User: A tyrosine on one of the target's helices lies at the centre of this site. The target is a phage tail assembly chaperone protein (E, or 41 or 14), possibly just one domain of it, and the binder is a nanobody.

Target sequence: MAYQIEVKQIKPFPVAEFEVTVSGKTQTTHIVSLEESYFKKLTEGRITAEKLVYLSFEFLLDREPNTSILKRFNLREINHYFPEYENEIVTMF

Starting nanobody: QVQLVETGGGSVQAGDSLTLSCAASERIDSFALLGWYRQVPGKEREPVAALFVHSGRTNYADSVEGRFTISRDNAKNTMYLRMSSLKPEDTAVYYCAALHLILASEDDPYWGQGTQVTVSS

Structure prediction before any mutation:
């Protein structure tokens, strides 16, 4: 299924928050928190925080429908559910 | 509130097979994620298997991969753990778990009461 993903930062670091709107069969909106330490650990400055959140939703939506995703979550939770996340996401930069 | 009830535990010998069942008080397809965990006395509960309801994706702990299979039957509102080639190290209390949405923190699942599996040499 094709999704449209829009990411808007709504709170700055050190714990940034992003509003993510996913448009598909059903439209959903998610609030994603991102700790600056996790962002820097994962990206090492290679991409923006907004791009990381966008790519993370591409990763999630390739695996699960947007309607199964919690409305508010911390980005670090993805690796708990999908152990391949941290290794795969760095290949998508 | 969601209730989960495990059955099928018992005592078996190494090399045997055993299937655990977990009946849910609501439709199994209302959950995004189903799982099995186990706990050995004195240790923390650890994940064993997970099933993503909509995609059918499964995840297994390294120690059980190739030996255990998680599955579900929507008509019976039941999830299963088929355990084959059982080892004494698989001895534990097994808990089923369910989540309505993924990416919740680890404190949010609904839990069953647990069923004992004992594997003798």
């Amino acid at each position: 299924m094709a999704y449209q993903i829009e990411v808007k930062q709504i709170k700055p670091f050190p714990v940034a928050e992003f509003e993510v709107t996913v448009s598909g069969k059903t439209q959903t909106t998610h609030i994603v928190s991102l700790e600056e330490s996790y962002f820097k650990k994962l990206t090492e400055g290679r991409i923006t925080a907004e791009k990381l959140v966008y790519l993370s939703f591409e990763f999630l939506l390739d695996r699960e429908p947007n309607t199964s995703i919690l409305k508010r979550f911390n980005l670090r939770e993805i690796n708990h559910y999908f152990p391949e996340y941290e290794n795969e996401i760095v290949t998508m930069f | 509130q969601v209730q989960l009830v495990e059955t099928g535990g018992g005592s078996v010998q190494a090399g045997d097979s055993l299937t655990l069942s977990c009946a849910a008080s609501e439709r199994i397809d209302s959950f995004a994620l189903l799982g099995w965990y186990r706990q050995v006395p004195g240790k923390e509960r650890e994940p064993v298997a997970a099933l993503f309801v909509h995609s059918g994706r499964t995840n297994y702990a390294d120690s059980v991969e190739g030996r255990f299979t998680i599955s579900r039957d929507n008509a019976k509102n039941t999830m299963y753990l088929r355990m084959s080639s059982l080892k004494p190290e698989d001895t534990a209390v097994y808990y089923c778990a369910a989540l309505h949405l993924i990416l919740a923190s680890e404190d949010d699942p609904y839990w069953g009461q647990g069923t004992q599996v004992t594997v003798s040499s």

How do they meet?

Expert: The structures are computed, and every verdict on binding is a prediction from the modelled interface rather than a measurement. Numbering runs sequentially along each chain, without an antibody scheme.

That tyrosine is target Y81. The binder surrounds it with L33 from CDR1, F52 from CDR2, and L99, I102 and L103 from CDR3, while A104's backbone hydrogen-bonds to it. CDR3 also runs along the target's S68 to L70 stretch, and CDR2 faces target E64, P65, F82 and E84. Edits always change the binder and are judged against the working design, the best so far.

User: True or false: with H54T and I102N, the predicted binding falls below the starting design's.

Expert: True, it is predicted to bind far less well, with no reliable placement. In CDR2, H54 rests on target P65 and hydrogen-bonds to S68. In CDR3, I102 nestles among target E64, I69, Y81 and F82, pairing its backbone with S68 and L70. Polar asparagine probably suits that largely greasy pocket poorly, though threonine may contribute too.

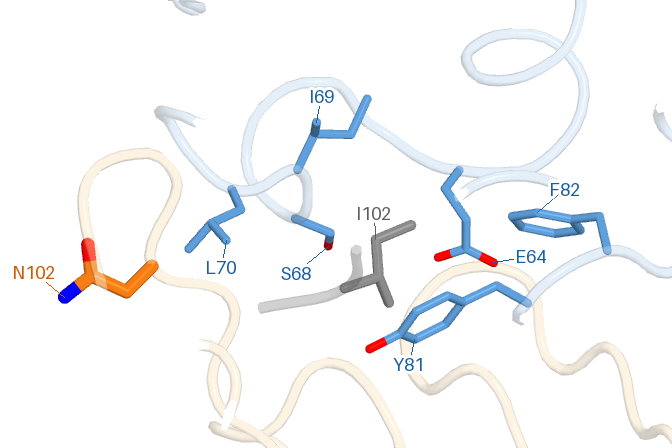
I102N on the earlier pose, old side chain gray and new orange, with target E64, I69, Y81 and F82 among the blue residues. The close-ups each come from a single predicted structure, whose polar contacts are dashed; only those that persist from model to model count as bonds in the text.

User: Do L101I and I102V weaken the modelled interaction?

Expert: Yes, it weakens greatly, and the model cannot settle on a complex. CDR3's L101 lies against target S68 and L70. Isoleucine branches closer to the backbone there, while valine takes a carbon out of I102's pocket. Either could spoil a close fit.

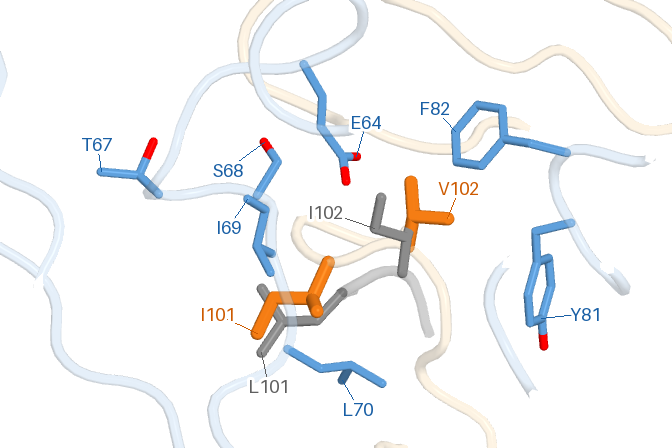
L101I and I102V beside target S68, I69, L70, Y81 and F82.

User: Do S55N and L99M reduce the binder's predicted hold?

Expert: Yes, the predicted hold drops sharply, leaving the binder's position uncertain. S55 in CDR2 hydrogen-bonds to target E64, and L99 leans on Y81. Both replacements keep similar chemistry but are longer, so shape may matter. The starting sequence remains the working design.

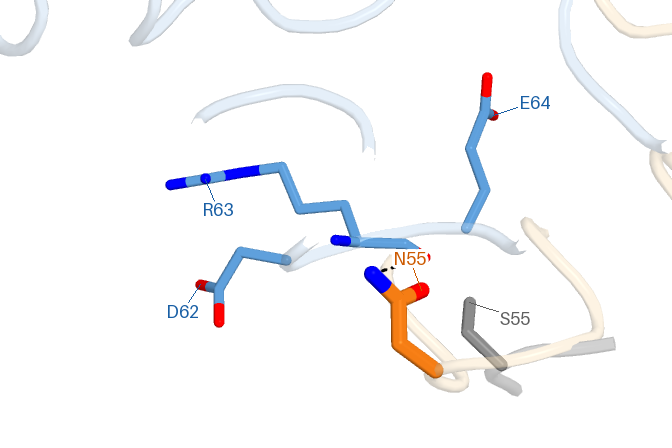
S55N near target D62, R63 and E64.

User: True or false: with L33Y and L101H, the binder is expected to bind less well.

Expert: False, it is predicted to bind better, and both edits enter the working design. Y33 keeps the contact with target Y81, now offering an aromatic ring. H101 keeps target S68 and L70 and adds I69, perhaps because a flat, polar ring suits that partly polar stretch. Elsewhere, binder L103 gains target E77, and binder R57 shifts its packing from F82 to R63. Neither edit can take the credit alone.

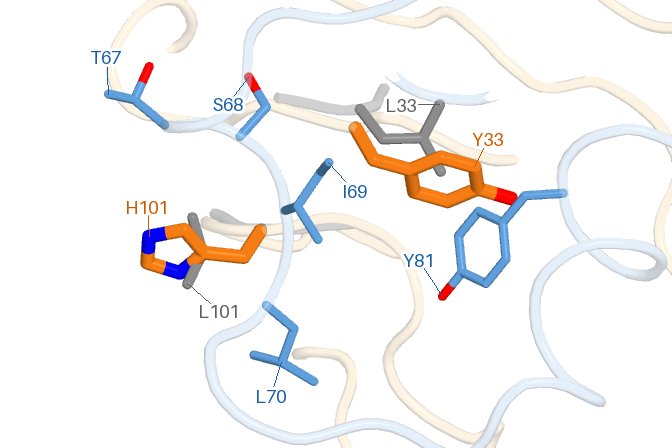
L33Y and L101H with target S68, I69, L70 and Y81.

User: Does P109F weaken the computed interaction?

Expert: No, the computed interaction tightens, and the edit is kept. P109 in CDR3 has no consistent contact, whereas F109 reaches target Y81. The extra aromatic surface against that tyrosine is the likely reason.

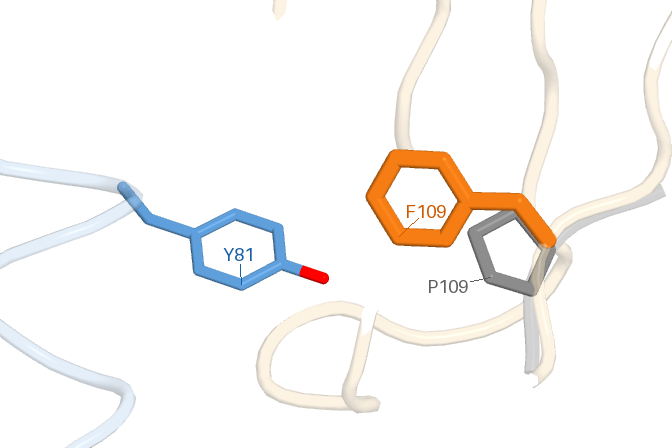
P109F beside target Y81.

User: Does S105W loosen the predicted hold?

Expert: Yes, the predicted hold is reduced, so serine stays. S105 in CDR3 only grazes target E77, while tryptophan presses against it, and binder R57 moves from R63 back to F82. A bulky indole may be an awkward neighbour for glutamate, but the contacts give no clear cause.

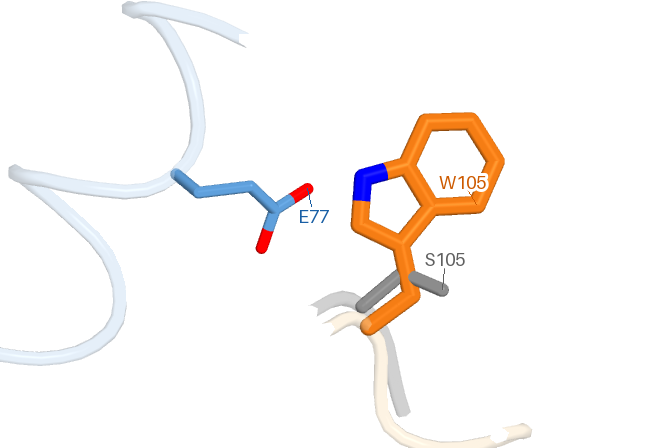
S105W beside target E77.

User: True or false: with Y33L and H101L, modelled binding falls below the working design's.

Expert: True, modelled binding is far weaker. These edits restore both original leucines while keeping F109. L33 still touches target Y81, and L101 still touches S68, I69 and L70. Binder L103 loses E77 and R57 regains F82, which hardly explains so large a drop. The result supports keeping Y33 and H101 as a pair.

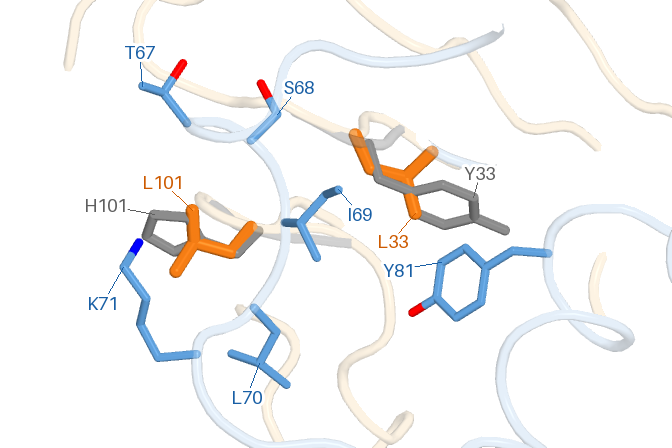
Y33L and H101L with target S68, I69, L70 and Y81.

User: Do R57V and L99F weaken the predicted interaction?

Expert: Yes, the predicted interaction is much weaker. R57 in CDR2 lies against target R63 despite their shared positive charge, and valine removes both the repulsion and the contact. F99 gives up leucine's contact with Y81 and merely brushes L70. Binder H54 picks up a hydrogen bond to S68, but the lost packing probably outweighs it.

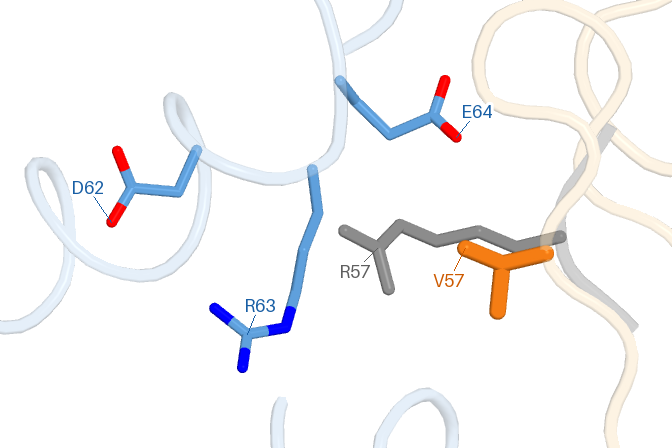
R57V near target D62, R63 and E64.

User: Do Y33I and L103M reduce how well the binder holds on in the model?

Expert: Yes, the modelled hold is greatly reduced. I33 still meets target Y81, without a ring. L103 fills a hollow formed by target L60, F73, E77, I78 and Y81, where methionine loses L60 and gains F82. Binder F109 also loses Y81, R57 trades R63 for F82, and H54 bonds to S68. The packing around Y81 seems to suffer, through either edit or both.

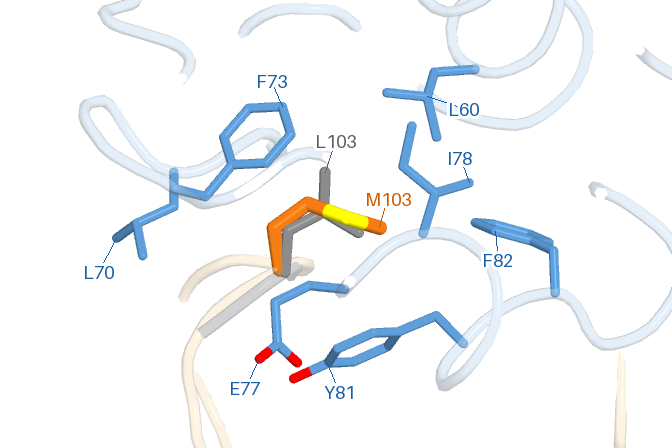
L103M among target L60, F73, E77, I78, Y81 and F82.

User: True or false: with I102V and L103I, the binder is predicted to bind less well.

Expert: True, predicted binding is far poorer, and no dependable arrangement emerges. Valine shrinks the side chain facing target I69 and F82, and isoleucine moves the branch of the one reaching L60 and F73. Both stay hydrophobic, which suggests that greasiness alone is not enough here.

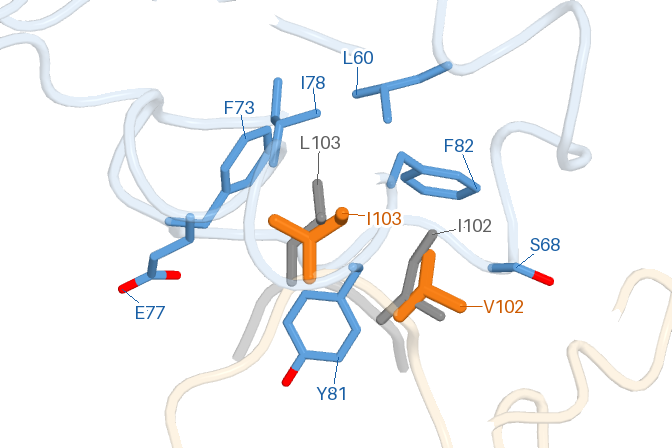
I102V and L103I with target L60, F73, I78, Y81 and F82.

User: Does L103P weaken the modelled interaction?

Expert: Yes, this single edit weakens it drastically, and the model finds no convincing fit. Proline lacks leucine's reach toward target L60, F73 and I78. It also constrains the backbone between binder I102 and A104, probably disturbing their hydrogen bonds to the target.

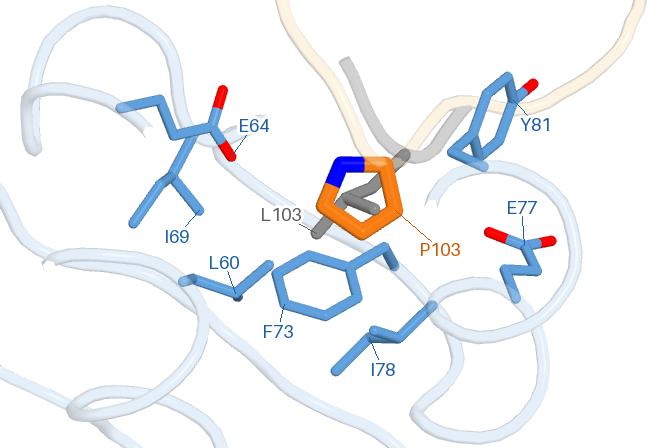
L103P among target L60, F73, E77, I78 and Y81.

User: Do I102F and A104Y reduce the expected hold?

Expert: Yes, the expected hold is much reduced, with no trustworthy placement. Phenylalanine may overfill I102's pocket between target I69, Y81 and F82. A104 bonds to Y81 through its backbone, so a large ring is unnecessary for that bond and could crowd the loop.

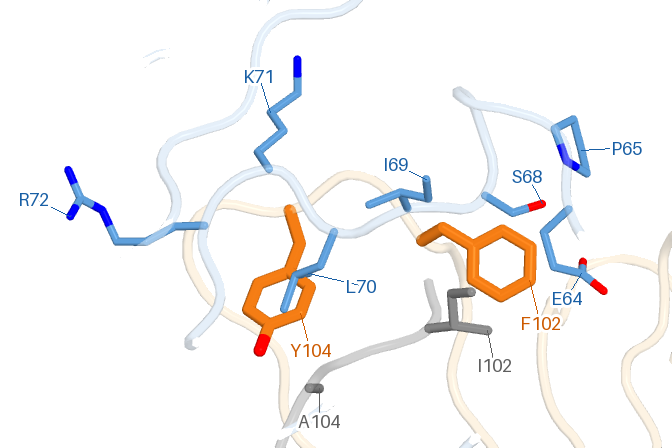
I102F and A104Y on the earlier pose, near target E64, S68, I69 and L70.

User: True or false: with H54K and N59Y, predicted binding falls below the working design's.

Expert: False, it is predicted to bind better, and both edits are carried forward. K54 keeps histidine's contact with target P65. Further along CDR2, N59's hydrogen bond to the Y81 backbone gives way to a tyrosine that lies across target F82, P83 and E84 and hydrogen-bonds to E84. Its ring and hydroxyl suit that mixed surface, making it the more visible change, though lysine may also help.

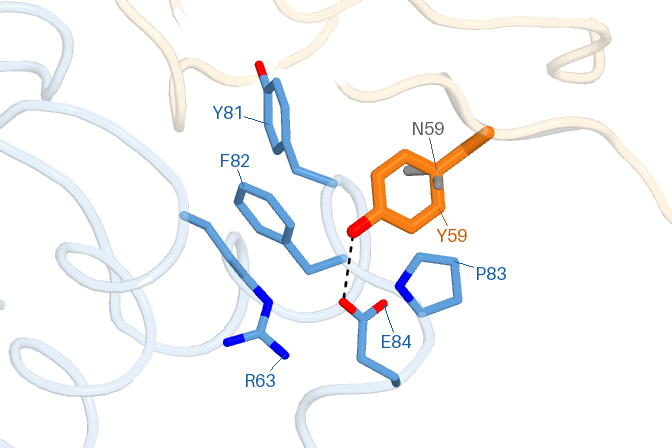
N59Y with target Y81, F82, P83 and E84.

User: Do K54H and H101L weaken the computed interaction?

Expert: Yes, it weakens severely, and the computed complex becomes unreliable. Histidine returns opposite target P65, and leucine opposite S68, I69 and L70. Both residues make contacts in the starting design, so a simple clash is unlikely and the cause is unclear.

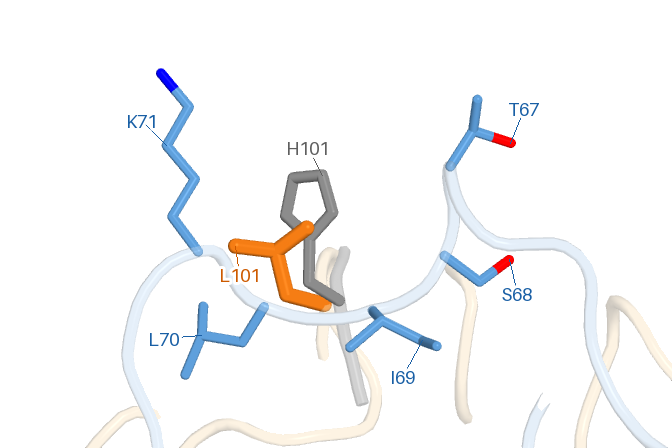
H101L on the earlier pose, beside target S68, I69 and L70.

User: Do Y59W and L99F loosen the predicted hold?

Expert: Yes, the predicted hold is far looser, and the binder has no settled position. Tryptophan lacks the hydroxyl that Y59 can offer target E84. Phenylalanine again displaces L99 from beside Y81, a contact it fails to keep in the R57V design. Either could be responsible.

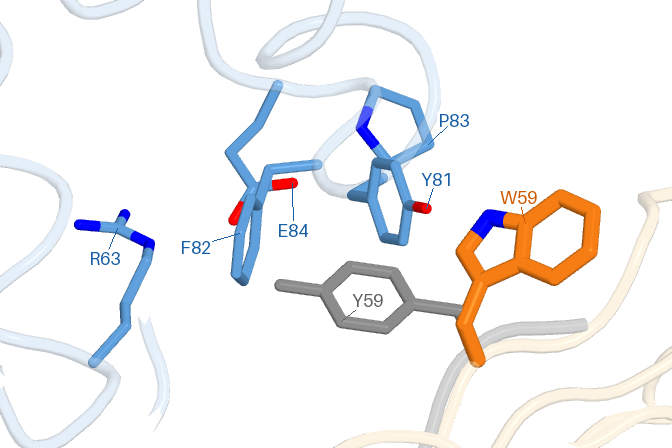
Y59W on the earlier pose, with target F82, P83 and E84.

User: True or false: with S55K and I102W, the binder is expected to bind less well.

Expert: True, it is expected to bind far less well, and its placement is doubtful. Lysine could complement target E64 in charge, but is much longer than the serine bonded there. Tryptophan is probably too large for I102's pocket beside target I69 and F82.

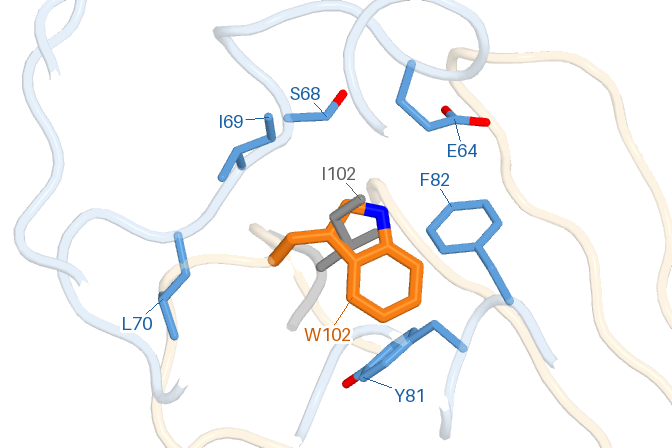
I102W on the earlier pose, among target E64, I69, Y81 and F82.

User: Does S105L weaken the modelled interaction?

Expert: No, the modelled interaction is essentially unaffected, and the working design keeps serine. Leucine turns a glancing touch on target E77 into real packing, as tryptophan does. Neither improves the prediction, so covering this glutamate with hydrophobic bulk seems to offer little.

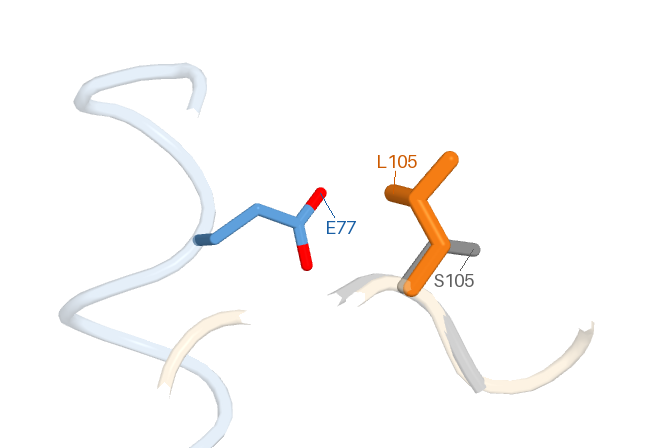
S105L beside target E77.

User: Do S55E and H101L reduce the predicted hold?

Expert: Yes, the predicted hold falls steeply, with no credible complex. Glutamate replaces S55's hydrogen bond to target E64 with a likely repulsion, and leucine removes the ring lying along S68 to L70. Their effects cannot be separated.

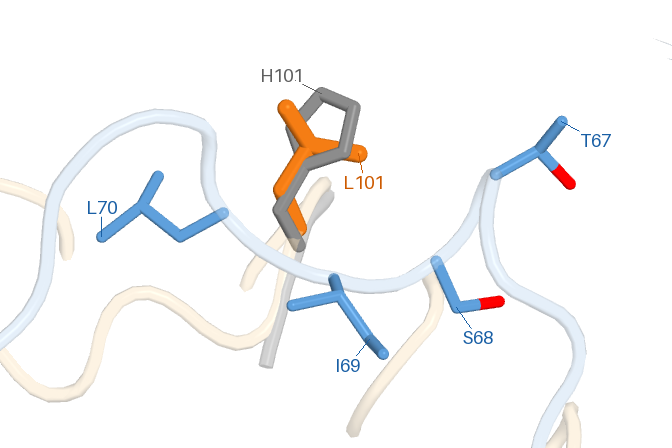
H101L on the earlier pose, near target T67, S68, I69 and L70.

User: Which design comes out best, and what does this target want?

Expert: The best carries L33Y, H54K, N59Y, L101H and P109F. It is predicted to bind far better than the start, with a confidently modelled interface.

Final sequence: QVQLVETGGGSVQAGDSLTLSCAASERIDSFAYLGWYRQVPGKEREPVAALFVKSGRTYYADSVEGRFTISRDNAKNTMYLRMSSLKPEDTAVYYCAALHHILASEDDFYWGQGTQVTVSS

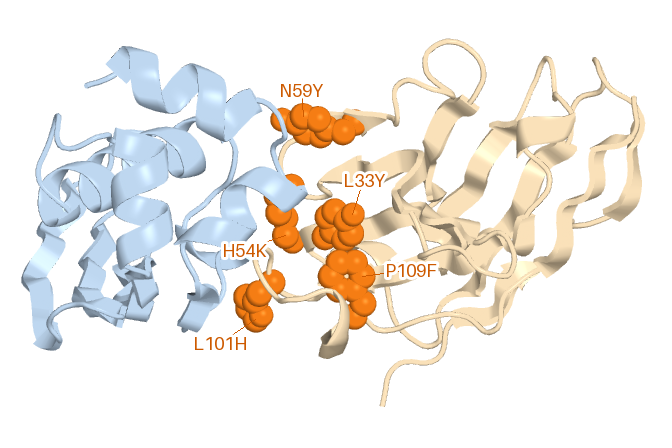
The final complex, target pale blue and binder pale orange, with side chains that differ from the start as orange spheres.

The predictions favor surrounding target Y81 with the binder's aromatic Y33, F52 and F109, alongside L99 and the backbone bond from A104. At the core, they favor branched aliphatic side chains of a particular shape: I102 against target I69 and F82, with its backbone paired to S68 and L70, and L103 reaching target L60, F73 and I78.

Around that core, they favor side chains with a polar group: H101 along target S68 to L70, K54 on P65, small S55 bonded to E64, and Y59 spanning F82 to E84.

They argue against proline at binder position 103 and tryptophan at 105. Every design that replaces binder S55, L99, I102 or L103, or returns H101 to leucine, is predicted to fare far worse. Most of that evidence comes from paired edits, so it supports preserving these residues without fixing each one's share.